# Side-chain changes in a minibinder against a DUF6966 protein

The target is a DUF6966 domain-containing protein from Sphingomonadaceae.

Target sequence: MDGLEAVAEALEQARRLLVDHGDRSTAPRLSALEERLRRGDESALASVVSEATGGMGSLNDRWLCRENGDEVEQHETSAVNKRLTKLVRDIEVKARSAAAKHNVSLVR

Starting minibinder: SSEEDIRRAKEILEKARREFLGTEEGREVYEDLEMLIEKAEDYYEKGKPREEILNFLRLVEIIFEEFRRRLRQ

Folding the sequences together gives this model.
Amino acid sequence: MDGLEAVAEALEQARRLLVDHGDRSTAPRLSALEERLRRGDESALASVVSEATGGMGSLNDRWLCRENGDEVEQHETSAVNKRLTKLVRDIEVKARSAAAKHNVSLVR
Amino acid sequence: SSEEDIRRAKEILEKARREFLGTEEGREVYEDLEMLIEKAEDYYEKGKPREEILNFLRLVEIIFEEFRRRLRQ
């Protein structure tokens, strides 16, 4: 299970941040990936990297702000998004490391 | 073109640098704009479609104009 639990833990932190700010669209996908990783399903790593590096609709595409209807106050928007950005980067790094250890092919 | 879109967003960032840095809130808004442009540049370097790059750049415009309006109050 080398690194899979660390990836699941990193996903959980991002999911909790999103739920805390009203996200109901991205969080279920992250929860599903967390469950797969905790069961040892290393094929989930490709999906995790896609979420952390992808475009439209991915975790990487998220910016929490009131203008998008998210539950975030104006004064906390910068701090929340700085934290989300750090979490997404951490997810990518951990997922790529685990994928290398398990020889999982990734979409670049 | 995506290069032109990014250049326009950088012009907005320069305006924010001149107008927003007088307060802590303005500095934080400036940093958010900077982060959004960096995300757009990363997508551009990865060859993502223009529409995906524009999603970040539209937020630059929206956030800049909203904060500038509040400053004029």
């Amino acid at each position: 299970m080398d690194g899979l639990e660390a990836v699941a833990e990193a996903l959980e932190q991002a999911r909790r941040l999103l739920v805390d700010h009203g996200d109901r669209s991205t969080a279920p996908r992250l929860s599903a990936l967390e469950e797969r990783l905790r069961r040892g399903d290393e094929s989930a790593l490709a999906s995790v990297v896609s979420e952390a590096t992808g475009g439209m609709g991915s975790l990487n595409d998220r910016w929490l702000c009131r203008e998008n209807g998210d539950e975030v106050e104006q004064h906390e928007t910068s701090a929340v998004n700085k934290r989300l950005t750090k979490l997404v980067r951490d997810i990518e790094v951990k997922a790529r490391s685990a994928a290398a250890k398990h020889n999982v092919s990734l979409v670049r | 073109s995506s290069e032109e879109d990014i250049r326009r967003a950088k012009e907005i960032l320069e305006k924010a640098r001149r107008e927003f840095l007088g307060t802590e809130e303005g500095r934080e808004v400036y940093e958010d704009l900077e982060m959004l442009i960096e995300k757009a540049e990363d997508y551009y370097e990865k060859g993502k479609p223009r529409e995906e790059i524009l999603n970040f750049l539209r937020l630059v415009e929206i956030i800049f104009e909203e904060f500038r309006r509040r400053l004029r109050q």

All structures and binding effects described here were predicted by computer, and none was measured.

## Helices 2 and 3 along target residues G54 to S78

Carrying L36→I, the binder was predicted to attach less firmly than the starting design, which remained the template, the best design so far. L36, in binder helix 2, had rested against target W63, whereas the variant could not be placed reliably on the target. Isoleucine has leucine's volume but branches nearer the backbone, so shape may have mattered here.

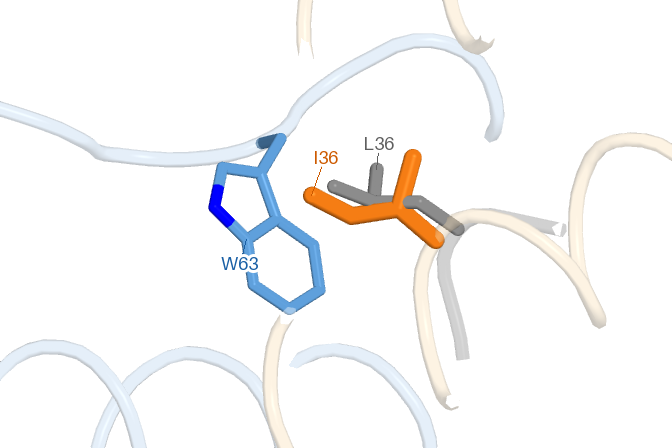
Binder L36→I beside target W63, with the old side chain gray, the new one orange and target residues blue. Each close-up shows one of several predicted models, with close polar atoms joined by dashes; the text follows the consensus of the predictions, so the two can differ.

The binder bearing E52→Q/N55→M, both in helix 3, was predicted to stick better and became the template. E52 had lain against target G55; Q52 met target M56 and hydrogen-bonded to D61 and the backbone of G54. Binder M55 settled against target D61, which N55 had only grazed. Removing a negative charge near an aspartate plausibly helped, although neither change was tested alone.

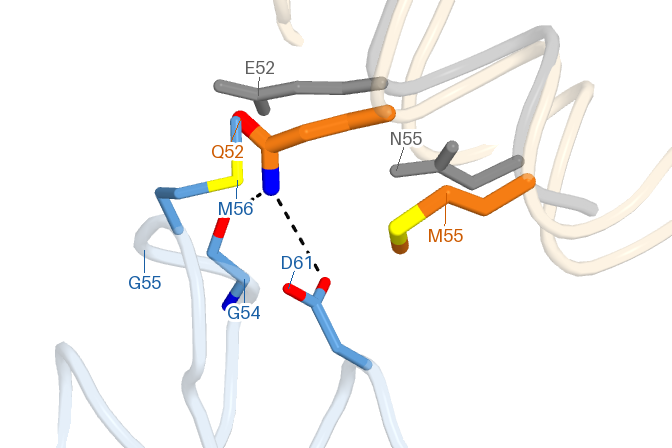
Binder E52→Q/N55→M with target G54, G55, M56 and D61.

With D32→E in helix 2, predicted binding went up, and the change was kept. D32 had touched target W63 and hydrogen-bonded to S78. E32 instead hydrogen-bonded to target W63 and Q74 and lay against T77. The extra methylene probably brought these partners within reach, outweighing the like charge of target E67 nearby.

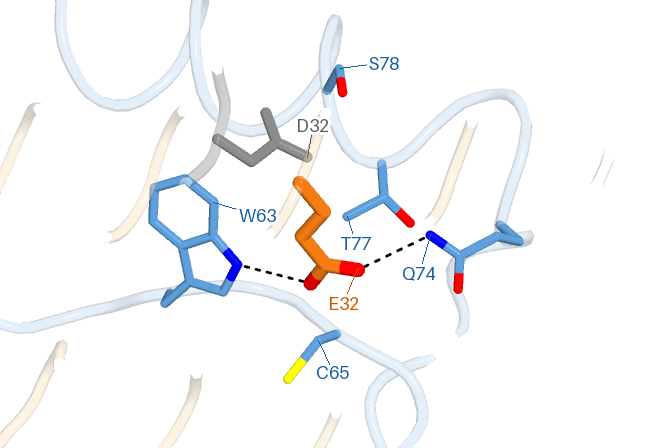
Binder D32→E with target W63, C65, Q74, T77 and S78.

Computationally, the variant E25→Y/M35→W bound very unfavorably compared with the template and had no dependable binding geometry. In helix 2, E25 had only brushed target R66 and Q74, while M35 had fitted against W63, S78 and K82. A rigid indole may have been too bulky for that space, but the tyrosine could also have contributed.

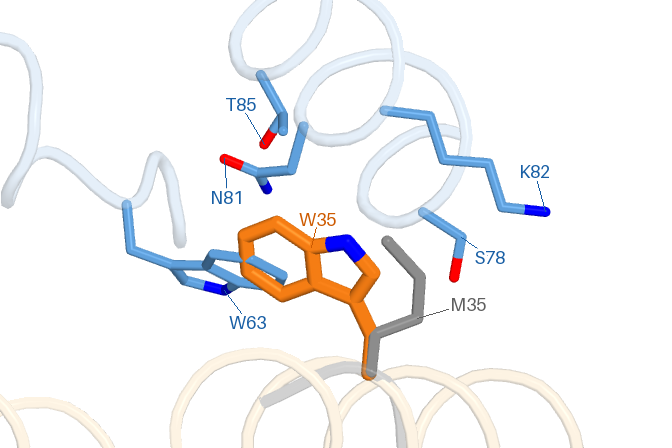
Binder M35→W, laid onto the earlier design's pose, with target W63, S78, N81, K82 and T85.

Carrying E28→D in helix 2, the binder was expected to attach more firmly, and this variant became the template. The side chain kept its negative charge and became shorter. Both residues lay against target H75, so the contacts did not explain the gain.

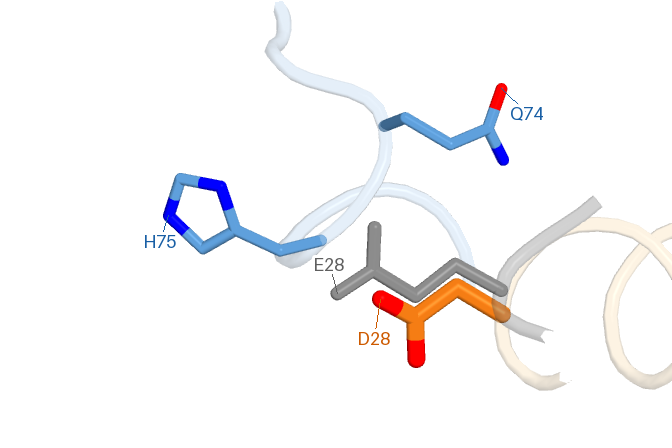
Binder E28→D near target Q74 and H75.

## Helix 2 and the adjoining loop

The binder bearing L36→F was predicted to stick far worse than the template. It also adopted a different pose, in which F36 met target K82 and T85 rather than W63. An aromatic ring can stack well with tryptophan, but this one apparently did not fit the space that leucine had occupied.

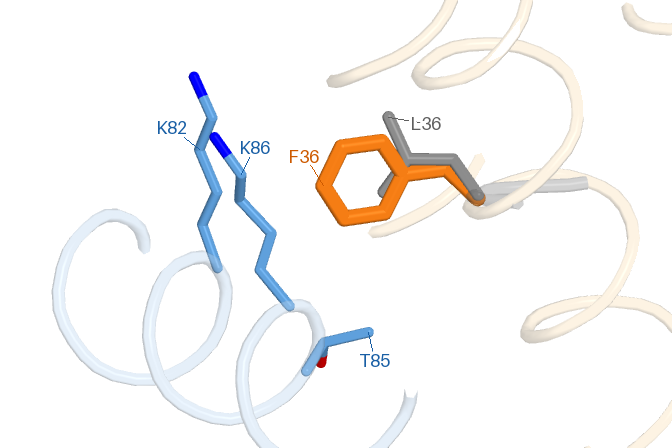
Binder L36→F with target K82, T85 and K86, the old binder laid onto the new pose.

For L36→M/Y43→F, predicted binding dropped sharply, and no convincing complex emerged. In the template, L36 touched target W63, and Y43, farther along helix 2, hydrogen-bonded to target N60 and D61. Phenylalanine lacks the hydroxyl needed for such bonds. That offered a likely cost, though this pair could not separate it from the effect of methionine.

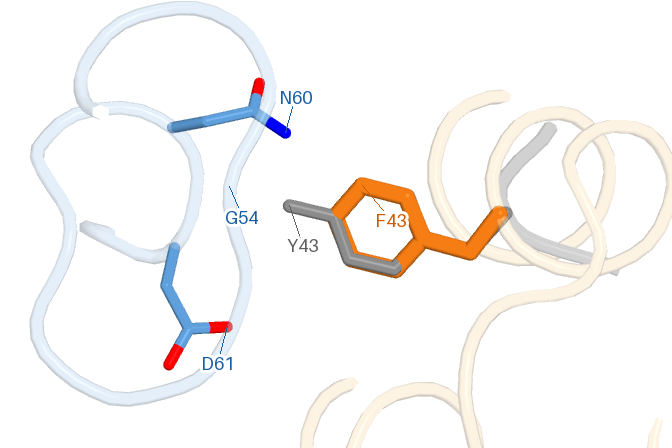
Binder Y43→F with target G54, N60 and D61.

In the calculation, the E31→P variant bound much less favorably than the template, with no trustworthy placement. E31 had leaned on target S78 and formed a salt bridge with K82. Proline removed the charge and, lacking a backbone NH, probably disturbed helix 2 as well.

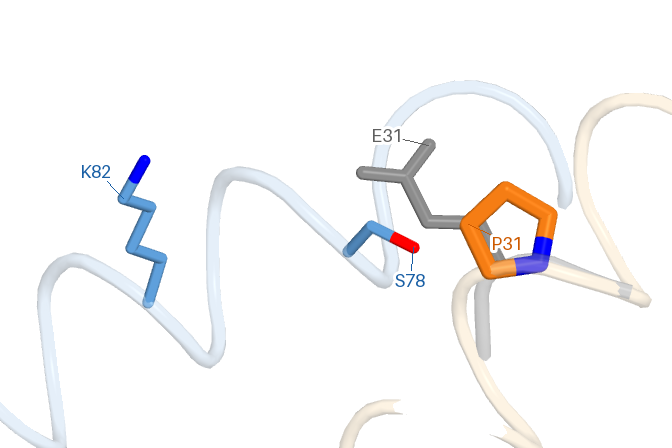
Binder E31→P with target S78 and K82.

Carrying K48→L/Q52→H, the binder was predicted to attach far less firmly, and its position on the target was uncertain. K48, in the loop between helices 2 and 3, had hydrogen-bonded to the backbone of target T53, while Q52 lay along target G55 and M56. A leucine side chain cannot make that bond, and histidine is stiffer than glutamine. Either change could have been responsible.

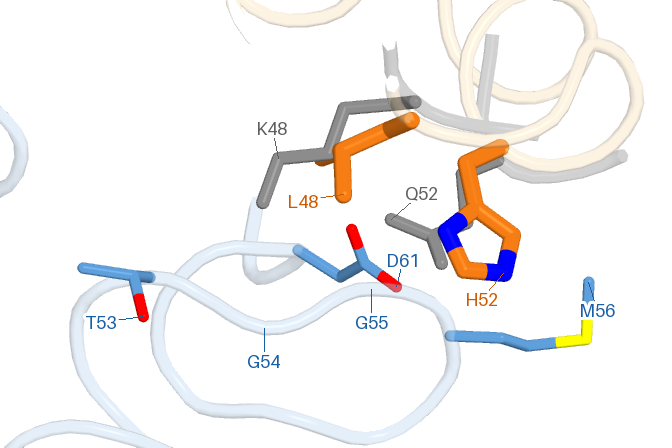
Binder K48→L/Q52→H with target T53, G54, G55, M56 and D61.

## Helix 3 opposite target C65 and E67

The binder bearing L54→R/E66→K, both in helix 3, stuck better than the template in the prediction and replaced it. Position 54 made no lasting contact with the target as either residue. E66 had hovered at the edge of target E67, acid beside acid, whereas K66 lay against E67 and formed a salt bridge. This charge reversal was the more evident explanation, but the two changes were carried forward together and never separated.

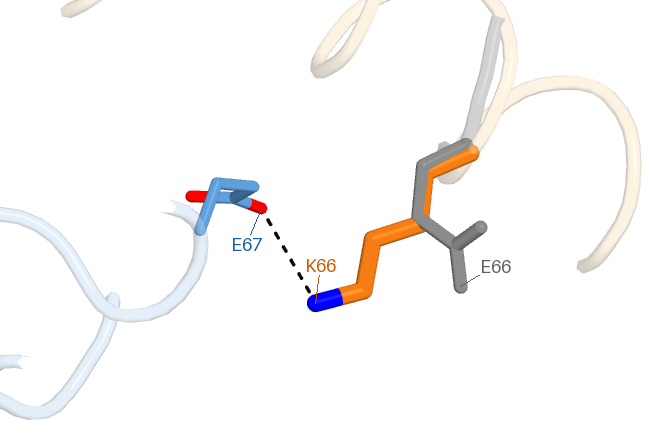
Binder E66→K beside target E67.

With L59→F in helix 3, predicted binding fell steeply. L59 had nestled against target W63 and C65. F59 kept those partners and also reached N68, but binder K39 lost its hydrogen bond to the backbone of target N60. The larger ring may have pushed the surfaces out of register, so touching more of the target did not mean fitting it better.

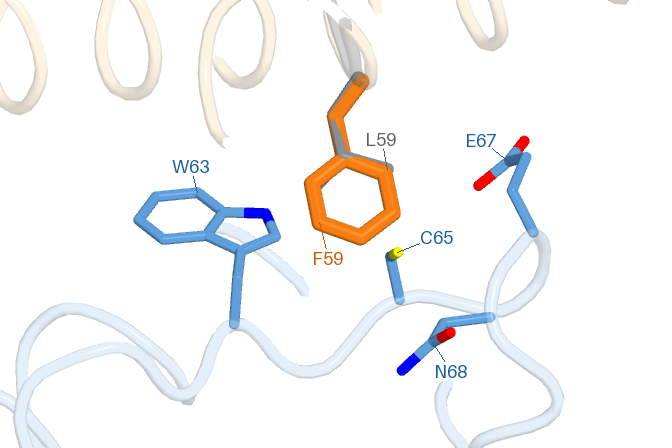
Binder L59→F with target W63, C65, E67 and N68.

## The surroundings of target W63

Computationally, the binder carrying E32→I compared very poorly with the template. I32 retained contact with target T77 but lost W63, and its hydrocarbon side chain could not replace the hydrogen bonds to W63 and Q74. Binder D28 also left target Q74, and binder K66 no longer lay against E67. A new hydrogen bond from binder E25 to Q74 evidently did not compensate.

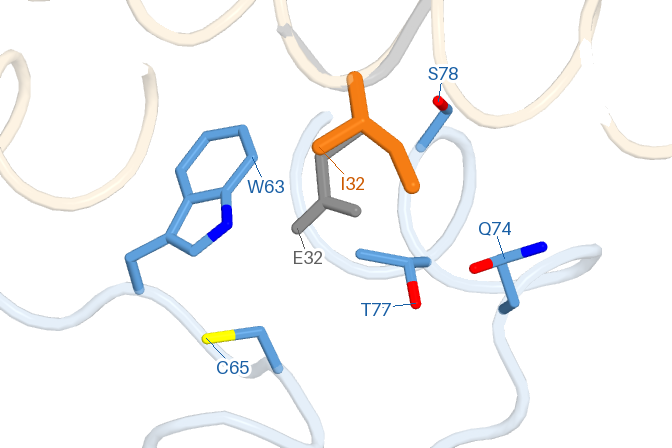
Binder E32→I with target W63, C65, Q74, T77 and S78.

Carrying L36→M alone, the binder was expected to attach less firmly. M36 still touched target W63, and binder K39 now did too. However, binder Y43 lost a hydrogen bond to target N60, and binder M55 and F56 drew away from D61. The unbranched, flexible methionine may have seated the helix less well than leucine. The loss was smaller than with L36→M/Y43→F on an earlier template, suggesting that the tyrosine hydroxyl had mattered there.

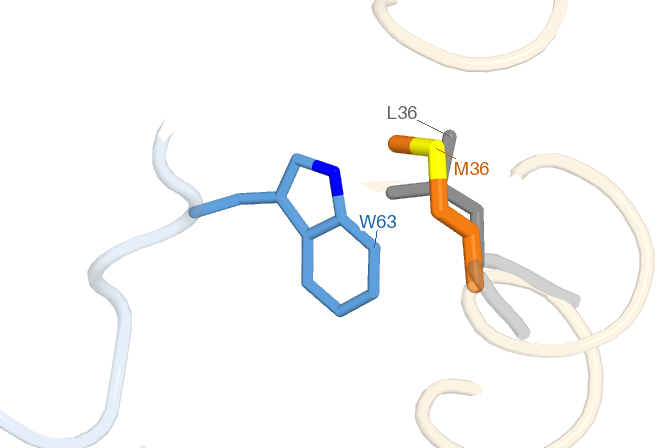
Binder L36→M beside target W63.

The binder bearing L36→V/K39→F was predicted to stick much worse than the template and found no credible pose. Valine shortened the side chain that had met target W63, while phenylalanine removed the amine through which K39, a turn farther along helix 2, had bonded to the backbone of target N60. Both were plausible costs, and their shares were unknown.

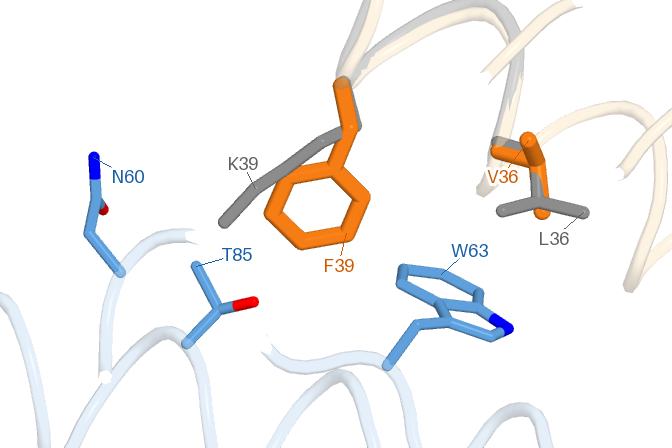
Binder L36→V/K39→F, laid onto the earlier design's pose, with target N60, W63 and T85.

For L36→I/F56→Y, computed binding went far down. I36 remained against target W63. In helix 3, F56 had rested on target D61, and Y56 hydrogen-bonded to that residue's side chain and backbone and reached W63. These new contacts did not account for the decline. Isoleucine had already been unfavorable in the starting design, so the tyrosine could not be judged separately.

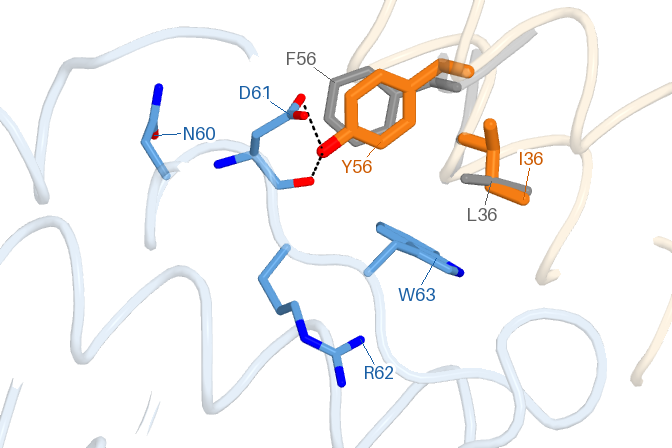
Binder L36→I/F56→Y with target N60, D61, R62 and W63.

In the model, the E32→Q variant bound far less favorably than the template. Q32 preserved the contacts with target W63 and T77, including the hydrogen bond to W63, but lost the bond to Q74, and binder D28 also parted from Q74. Glutamine nearly matches glutamate in shape and removes the repulsion with target E67. The result therefore suggested that the carboxylate, accepting hydrogen bonds from both W63 and Q74, was worth more than that relief.

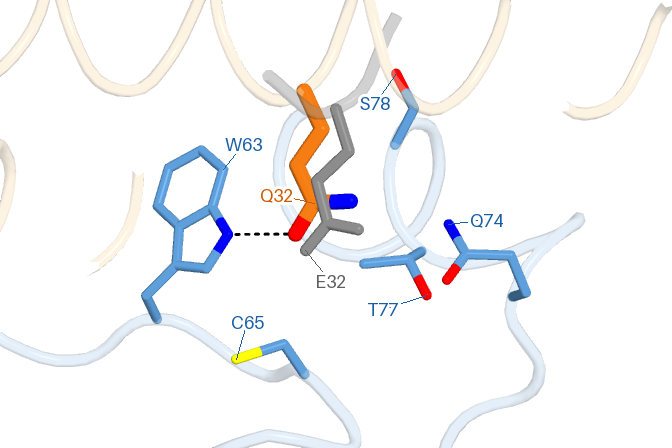
Binder E32→Q with target W63, C65, Q74, T77 and S78.

Carrying E32→V, the binder was predicted to attach less firmly. V32 touched target T77 and S78 but gave up the bonds to W63 and Q74. Binder D28 again lost Q74, while binder E31 gained a hydrogen bond to target S78. Like every other alternative to glutamate here, valine failed to link W63 with Q74, although the contacts left unclear why it cost less than isoleucine or glutamine.

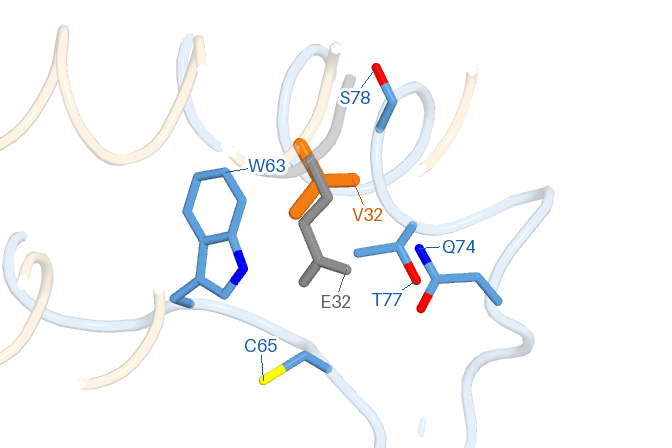
Binder E32→V with target W63, C65, Q74, T77 and S78.

The binder bearing F56→M was predicted to stick better than the template, and the change was retained. The new methionine only skimmed target D61, on which the phenyl ring had rested. Binder K39 gained contact with target W63, while binder M55 left D61 and Y43 lost a hydrogen bond to target N60. A slimmer side chain may have eased crowding, but similar shifts had accompanied the unfavorable L36→M, so they did not explain the gain.

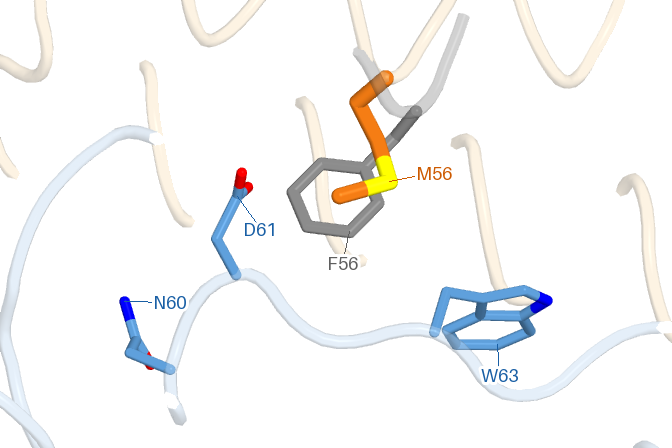
Binder F56→M with target N60, D61 and W63.

## The assembled interface

That variant was the best overall. It combined E28→D, D32→E, E52→Q, L54→R, N55→M, F56→M and E66→K, had a confidently modelled interface, and was predicted to bind far better than the starting design.

Final minibinder: SSEEDIRRAKEILEKARREFLGTEEGRDVYEELEMLIEKAEDYYEKGKPREQIRMMLRLVEIIFEKFRRRLRQ

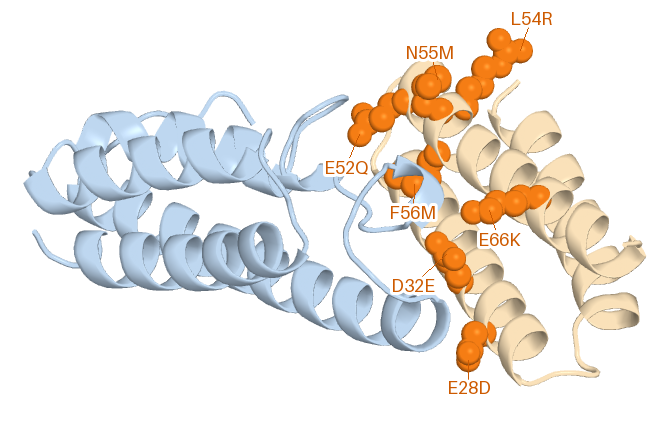
The whole final complex, with the target pale blue, the binder pale orange and side chains that differ from the start as orange spheres.

The predictions favored a close aliphatic fit around target W63, supplied by binder M35, L36 and L59. Leucine was preferred at 36 even over isoleucine and methionine, and every variant with an aromatic ring at one of these three positions fared far worse. Beside them, position 32 called for glutamate, with the reach and carboxylate to engage both W63 and Q74.

Around this center, the favored binder offered polar partners. Its K39 and Y43 bonded to the target's N60 and D61 region, and K48 and Q52 to the backbone of T53 and G54. Binder E31 paired with target K82, and binder K66 with target E67. Support for most of these came from paired changes or a proline, so their individual worth was less certain. Aspartate at 28 and methionine at 56 were also preferred, for less obvious reasons.

The predictions thus argued against extra bulk around target W63, proline within helix 2, and hydrophobic replacements for the binder's hydrogen-bonding side chains. They also leaned against placing acids at binder positions 52 and 66, opposite target D61 and E67.